# A nanobody interface with a Bacillota nuclease domain protein

The target was the Phage-Barnase-EndoU-ColicinE5/D-RelE like nuclease 3 domain-containing protein from Bacillota.

Target sequence (possibly a single domain): MQIVGSLSENIINLFNLSYEKDSKILLTKDRKKHMLKHKNEFSDFEKTYSRIDEIIQNPDFVGMHPSGESIEFIKRLDETVLVAVRLNKNLNVKTMYVISETKLNNYVKSGRTKKIVL

Starting nanobody (VHH), numbered sequentially along the chain: QWQLVESGGGLVQAGGSLRLSCTASGFTVRINIMGWYRQTAGNEREWVAFIDDVGDTDYADSVKGRFTISRDNAKNTVYLQMNSLKPEDTAVYYCAAVRYEVTATRYRPTKYWGQGTPVTVSS

A model of the two together, with the target as the first chain:
């Protein structure tokens, strides 16, 4: 089990979440096995996997799954990467995969995803 | 006025299949995020599946590989094909339309519900 980030006050306020500031986001080794089904989407899966903390802590876009049960951190790296985090008691990383620019644009248009503006 | 009407529920033996339908009137399923939820007595509604406006789908872990959501835009209808049914799939199934309220002060999806269709899976 590995800590890969924390919920910033900005994210908590944006989604009106009931977590404490700096609540830890966790990544278990079993979730890596799940993510490996997406391996061929990445130019270098292991390189991107090692940067999950960067994606969570400094995303280019954030969003919420339509179910309301997870938040989505998106960052443009070698490819555009989405990291989903479950809004459960432990704040566990659910999955990581590549999204196309077309899909990202559709998410922004639908309201699912919002660009982070500094 | 808009409406979502579910149909296709019923009683089925474990291991069996059902296909649920949700027909929309007053709005177009193609341009919305559409989904299915289910609810057992005494519990909150549980997300099952979504299909977005470009046809991409997502599923709850408990149904992945067994359930398939699809859409027929000509009929303004969304389907849930449920295979390999288990007694724990027994619930009232609700069709939902999901919108993100971009003008709201909070960034959360809003859900609009049908009336529900009951499904019972006997062992």
């Amino acid at each position: 089990m590995q800590i890969v980030g924390s919920l910033s006050e900005n994210i908590i306020n944006l989604f009106n979440l009931s977590y404490e500031k700096d609540s830890k986001i966790l990544l278990t080794k079993d979730r890596k096995k799940h993510m490996l089904k997406h391996k061929n989407e990445f130019s270098d899966f292991e390189k991107t996997y090692s940067r999950i903390d960067e994606i969570i802590q400094n995303p280019d876009f954030v969003g919420m799954h339509p179910s309301g049960e997870s938040i989505e951190f998106i960052k443009r790296l070698d490819e555009t990467v989405l990291v989903a985090v479950r809004l459960n008691k432990n704040l566990n990383v659910k999955t990581m995969y590549v999204i196309s620019e077309t899909k990202l644009n559709n998410y922004v248009k639908s309201g699912r995803t919002k660009k982070i503006v500094l | 006025q808009w409406q979502l009407v579910e149909s296709g529920g019923g009683l089925v033996q474990a291991g069996g299949s059902l296909r649920l339908s949700c027909t929309a009137s007053g709005f177009t399923v193609r341009i919305n995020i559409m989904g299915w939820y289910r609810q057992t007595a005494g519990n909150e509604r549980e997300w099952v599946a979504f299909i977005d406006d470009v046809g991409d789908t997502d599923y709850a872990d408990s149904v992945k590989g067994r359930f398939t959501i699809s859409r027929d835009n000509a009929k303004n209808t969304v389907y849930l094909q449920m295979n390999s049914l288990k007694p724990e799939d027994t619930a009232v199934y609700y069709c939902a339309a999901v919108r993100y309220e971009v003008t709201a002060t909070r960034y959360r999806p809003t859900k609009y519900w049908g009336q529900g269709t009951p499904v019972t899976v006997s062992s």

All structures and binding outcomes described here were predicted by computation, not measured.

## CDR3 and its neighboring loops

Candidate 1, D58S+Y100N, was predicted to bind far worse than the starting design. Binder D58 in CDR2 had hydrogen-bonded to target H65, while Y100 in CDR3 had bonded to the backbone of target M64 and rested against P66, G111 and R112. The shorter replacements probably could not reach these partners, although the complex could not be modelled reliably.

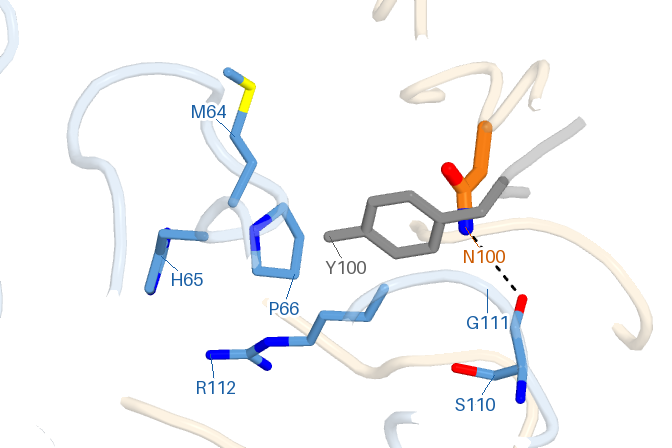
Y100N near target M64, H65, P66, G111 and R112, with the old side chain in gray, the new one in orange and target residues in blue. These views use one predicted model apiece and draw its polar contacts as dashes; some don't hold up in repeat predictions, and the text doesn't count them.

Candidate 2, I33N+Y107F, left predicted binding essentially unchanged and was not carried forward. Either side chain at CDR1 position 33 touched target P66. In CDR3, F107 lacked the tyrosine's hydrogen bonds to the backbone of target G111 and T113, but kept the main-chain bond to L14 and added packing against V62, G63 and M64. The new packing may have offset the lost bonds, though contacts also shifted elsewhere.

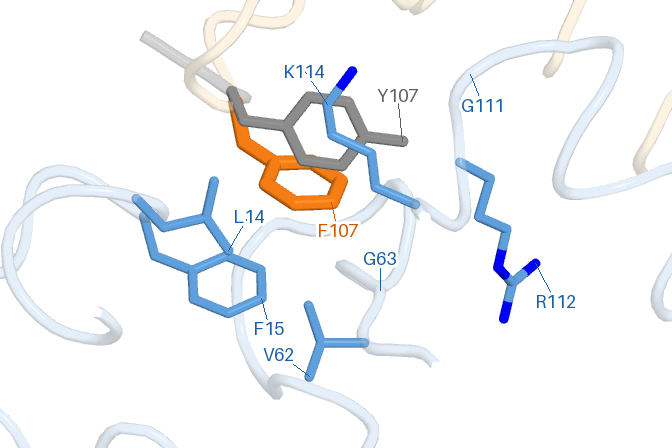
Binder Y107F among target L14, F15, V62, G63, G111, R112 and K114.

D58Y+R108L, candidate 3, was computed to be highly unfavorable. It replaced the CDR2 partner of target H65 and a CDR3 arginine that had bonded to the backbone of target F15 and touched M64. No dependable binding geometry emerged to show which change mattered more.

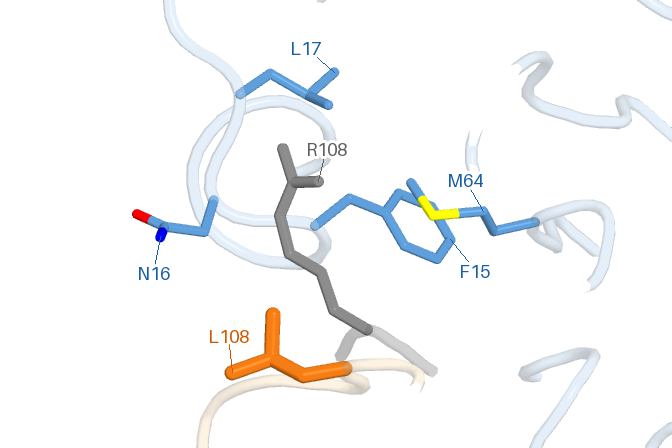
R108L beside target F15, N16, L17 and M64.

## CDR2 over target H65 to S67

Candidate 4 carried F50M+P109A and was predicted to bind worse than the start. The F50 ring in CDR2 had covered target H65, P66 and S67, whereas methionine reached only P66. In CDR3, P109 had lain against target M64 and P66, but alanine made no persistent contact. Thinner coverage of this segment plausibly outweighed a new bond from binder Y37 to the target P66 backbone.

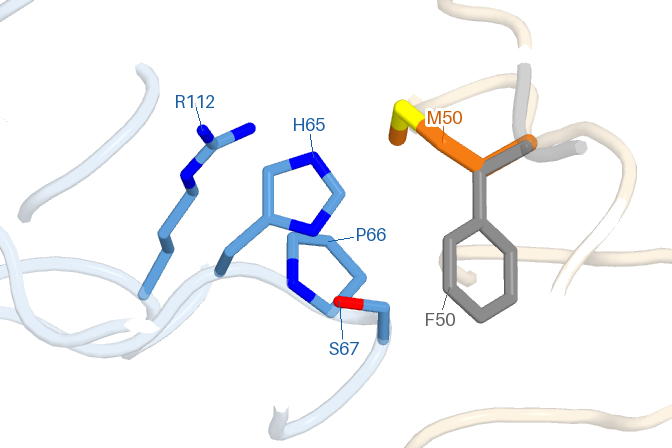
F50M near target H65, P66, S67 and R112.

With F50D+D58L, candidate 5 was predicted to bind much worse. Both original residues had contacted target H65, and the mutant could not be placed with confidence. The mutations put a charge where a ring had packed and a hydrocarbon where a carboxylate had hydrogen-bonded, presumably a poor match for this surface.

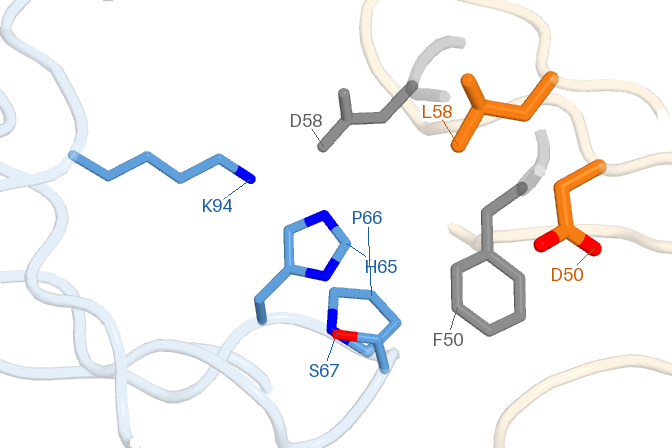
F50D+D58L near target H65, P66, S67 and K94.

Candidate 6, F50R+Y107A, was computed to be strongly unfavorable. It removed both the ring over target H65 to S67 and the CDR3 ring that had contacted target L14, F15, G111, R112 and K114. Lost aromatic packing was a likely cause, but the structure was too uncertain to interpret.

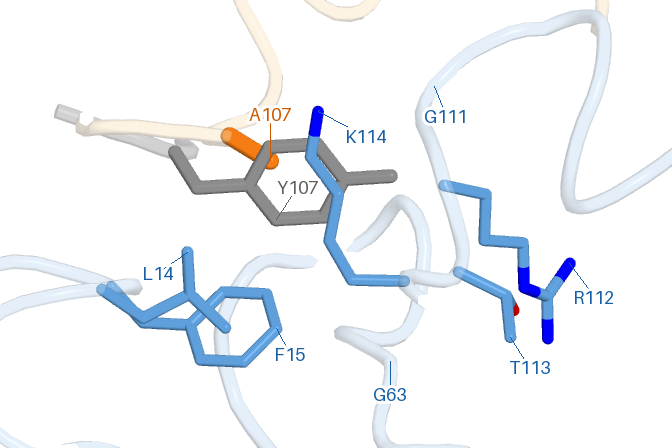
Binder Y107A among target L14, F15, G111, R112, T113 and K114.

## The CDR3 tyrosines

Y100W+Y107W made candidate 7, which was predicted to bind far worse. Both tyrosines had packed against target G111 and R112 and hydrogen-bonded to the target backbone. No reliable complex was obtained with the tryptophans, whose larger rings may not have fitted at one or both sites.

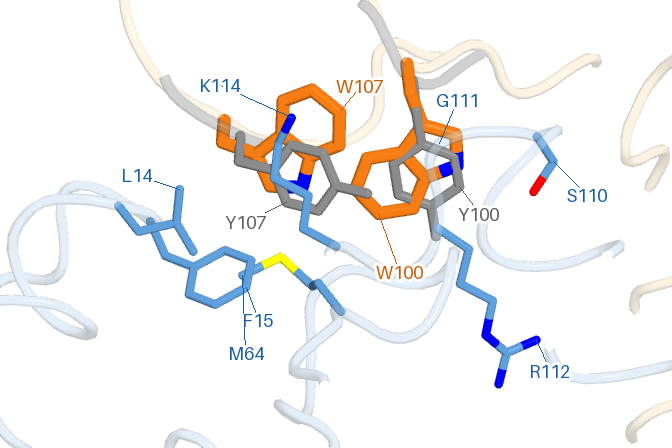
Binder Y100W+Y107W near target L14, F15, M64, G111, R112 and K114.

For candidate 8, I33V+Y100R, the computed effect was highly unfavorable. The mutations shortened a CDR1 contact with target P66 and replaced the ring bonded to the target M64 backbone, leaving the binding mode unresolved. Since position 33 had accepted asparagine in candidate 2, Y100R seemed the likelier cause.

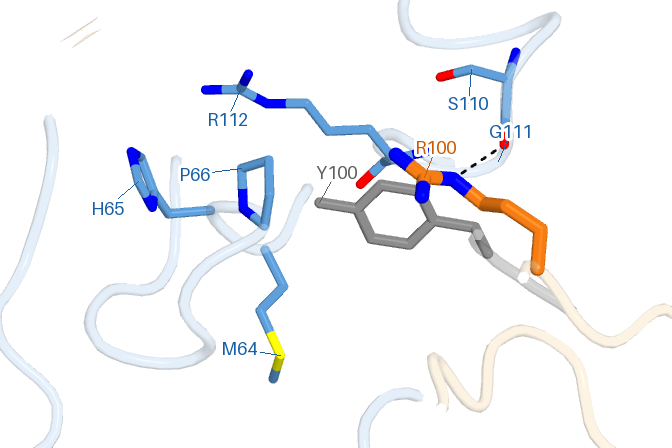
Y100R near target M64, H65, P66, G111 and R112.

## CDR2 and CDR3 along target K103 to R112

Candidate 9, V54F+D58E, was predicted to bind better and became the best design so far. In CDR2, V54 had only grazed target N106, whereas phenylalanine packed against both N106 and K109 on that helix. Binder E58 kept the bond to target H65 and added a hydrogen bond to target Y107 and a salt bridge with R112, probably because its extra methylene extended the carboxylate's reach. Neither mutation was tested alone, and both were carried forward.

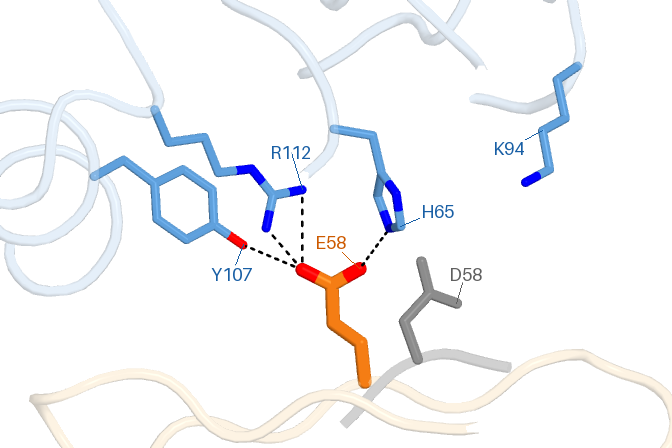
D58E near target H65, K94, Y107 and R112.

Adding F54L+Y100R in candidate 10 was computed to be very unfavorable. The mutations removed the ring on target N106 and K109 and the ring on target M64, G111 and R112. As in candidate 8, no trustworthy complex resulted, suggesting that a flexible cation was a poor substitute for binder Y100 next to the target's positively charged R112.

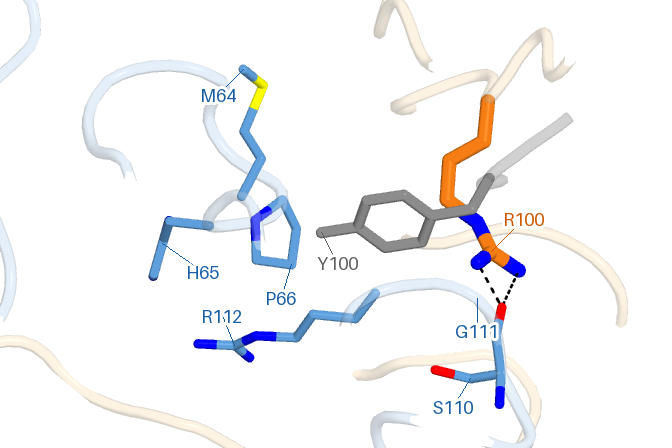
Y100R beside target M64, P66, S110, G111 and R112.

Candidate 11, Y100H+Y107A, was predicted to bind far worse than the best design so far. Binder H100 still touched target G111 and R112 but no longer bonded to M64. Binder A107 retained the main-chain bond to target L14 and packing on L14 and F15, yet lost contact with G111 to K114. Binder E58 also lost its bond to target Y107. The smaller side chains apparently could not bridge the target segments that the tyrosines had joined.

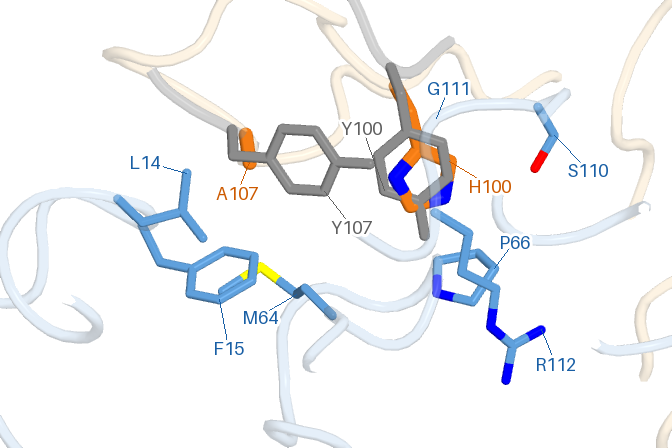
Binder Y100H+Y107A near target L14, F15, M64, G111 and R112.

The F54D+V98I pair of candidate 12 was computed to be unfavorable. Binder D54 traded packing on target N106 and K109 for a salt bridge with K103 and a hydrogen bond to N106. CDR3 position 98 stayed on target P66, while E58 lost its bond to target Y107. Polar contacts may have been worth less on this helix than a ring, although V98I could also have contributed.

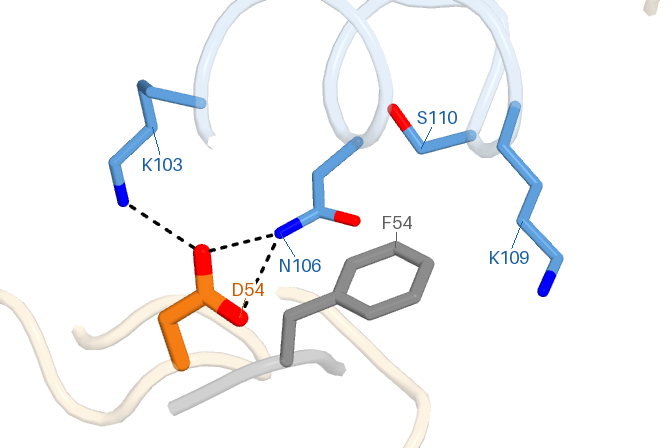
F54D beside target K103, N106, K109 and S110.

## The CDR3 loop and the contacts around target S110

Candidate 13, A104P+P109M, was predicted to bind far better and replaced candidate 9 as the best design so far. The direct contacts of these CDR3 residues did not explain the gain. Binder P104 only brushed target L14 and K114, where alanine had made no lasting contact, and M109 kept target P66 but lost M64. Elsewhere, binder N32 gained packing and a backbone bond at target S110, and V102 reached target K114, while binder E58, V98 and R106 lost contacts. Adding one proline and removing another may have reshaped the loop, and both mutations were retained.

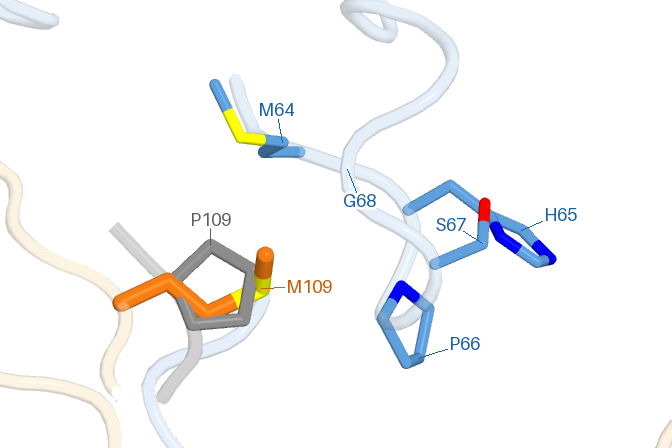
P109M near target M64, H65, P66, S67 and G68.

In candidate 14, F54K+V102W was computed to be strongly unfavorable. Binder F54 had by then covered target N106, K109 and S110, but lysine touched only N106 and brought a positive charge toward a lysine-bearing helix. In CDR3, W102 extended beyond valine's contacts with target G111 and K114 to reach L14 and F15, and bonded to the G111 backbone. However, binder Y107 lost its packing on L14, possibly through crowding, and N32 disengaged from target S110.

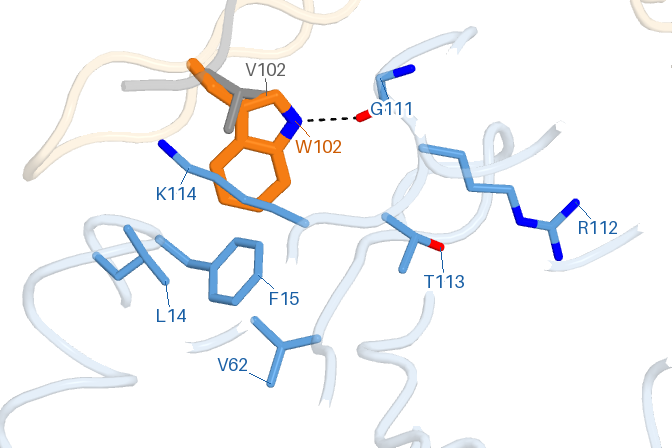
V102W among target L14, F15, G111, R112 and K114.

Candidate 15 combined F54H+V102S and was predicted to bind much worse. Histidine hydrogen-bonded to target N106 but gave up K109 and S110, and serine scarcely reached target G111 and K114. Binder N32 again lost target S110. A new bond from the binder T103 backbone to target K114 apparently did not make up for the reduced packing.

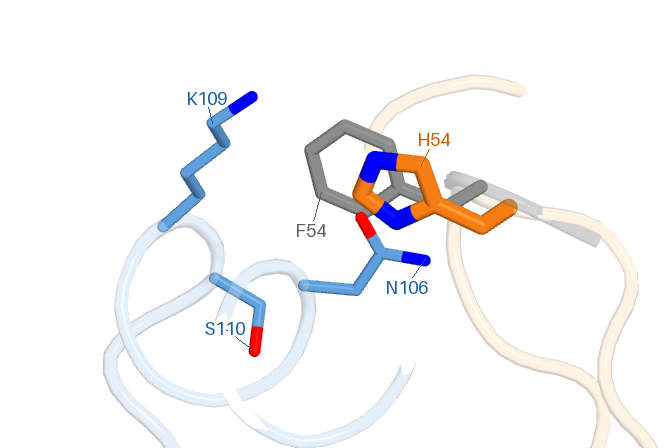
F54H beside target N106, K109 and S110.

F54H+R108L, candidate 16, was predicted to bind worse than the best design so far. Binder H54 and N32 behaved as in candidate 15. R108 had bonded to the backbone of target L14 and lain against N16, whereas leucine found no stable partner. With F54H common to both candidates, the milder decline suggested that R108L cost less than V102S.

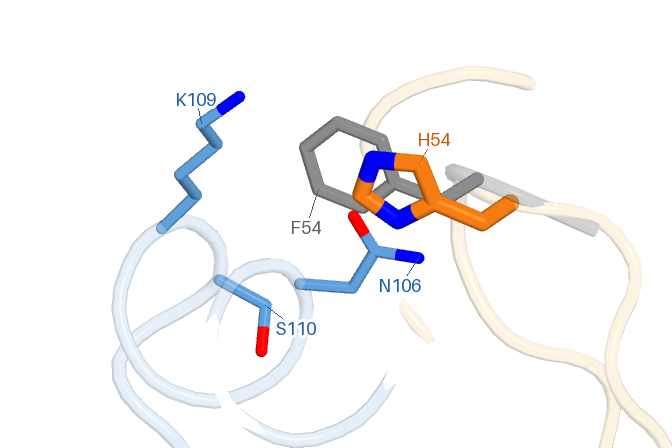
F54H with target helix residues N106, K109 and S110.

Candidate 17, I33H+F54Y, was computed to be roughly neutral and was not adopted. Binder H33 kept target P66 and added R112, while Y54 covered target N106 and K109 but not S110. Unlike aspartate, lysine or histidine, tyrosine preserved the K109 contact, consistent with a preference for a six-membered aromatic ring at position 54.

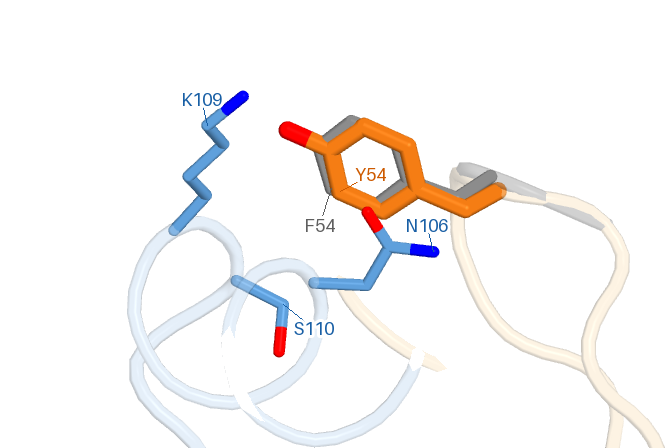
F54Y beside target N106, K109 and S110.

## The interface as a whole

The best design overall was candidate 13, which carried V54F+D58E+A104P+P109M. It was predicted to bind far better than the starting nanobody, with a confidently modelled interface.

Final sequence: QWQLVESGGGLVQAGGSLRLSCTASGFTVRINIMGWYRQTAGNEREWVAFIDDFGDTEYADSVKGRFTISRDNAKNTVYLQMNSLKPEDTAVYYCAAVRYEVTPTRYRMTKYWGQGTPVTVSS

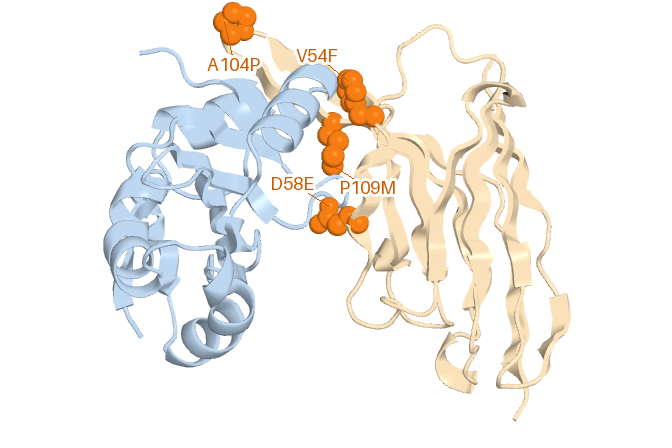
The final complex, with the target in pale blue, the binder in pale orange and the side chains of V54F+D58E+A104P+P109M as orange spheres.

The predictions favored an interface built on aromatic packing and hydrogen bonds to the target backbone. Binder F50, with framework W47, covered target H65 to S67, and Y100 linked target M64 to G111 and R112. Binder position 107 suited tyrosine or phenylalanine against target L14 and F15, as did position 54 against target N106 and K109. The predictions also favored an acid at position 58, where glutamate reached both target H65 and R112, along with a compact valine at 102, arginine at 108 and the P104 and M109 pair. Position 33 appeared tolerant of asparagine and histidine.

The changes to avoid, according to the predictions, were replacing binder F50 or Y100, putting alanine or tryptophan at 107, removing the acid at 58, placing a charged or smaller side chain at 54, and using serine or tryptophan at 102. Because every candidate carried paired mutations, these preferences at single positions remained inferences.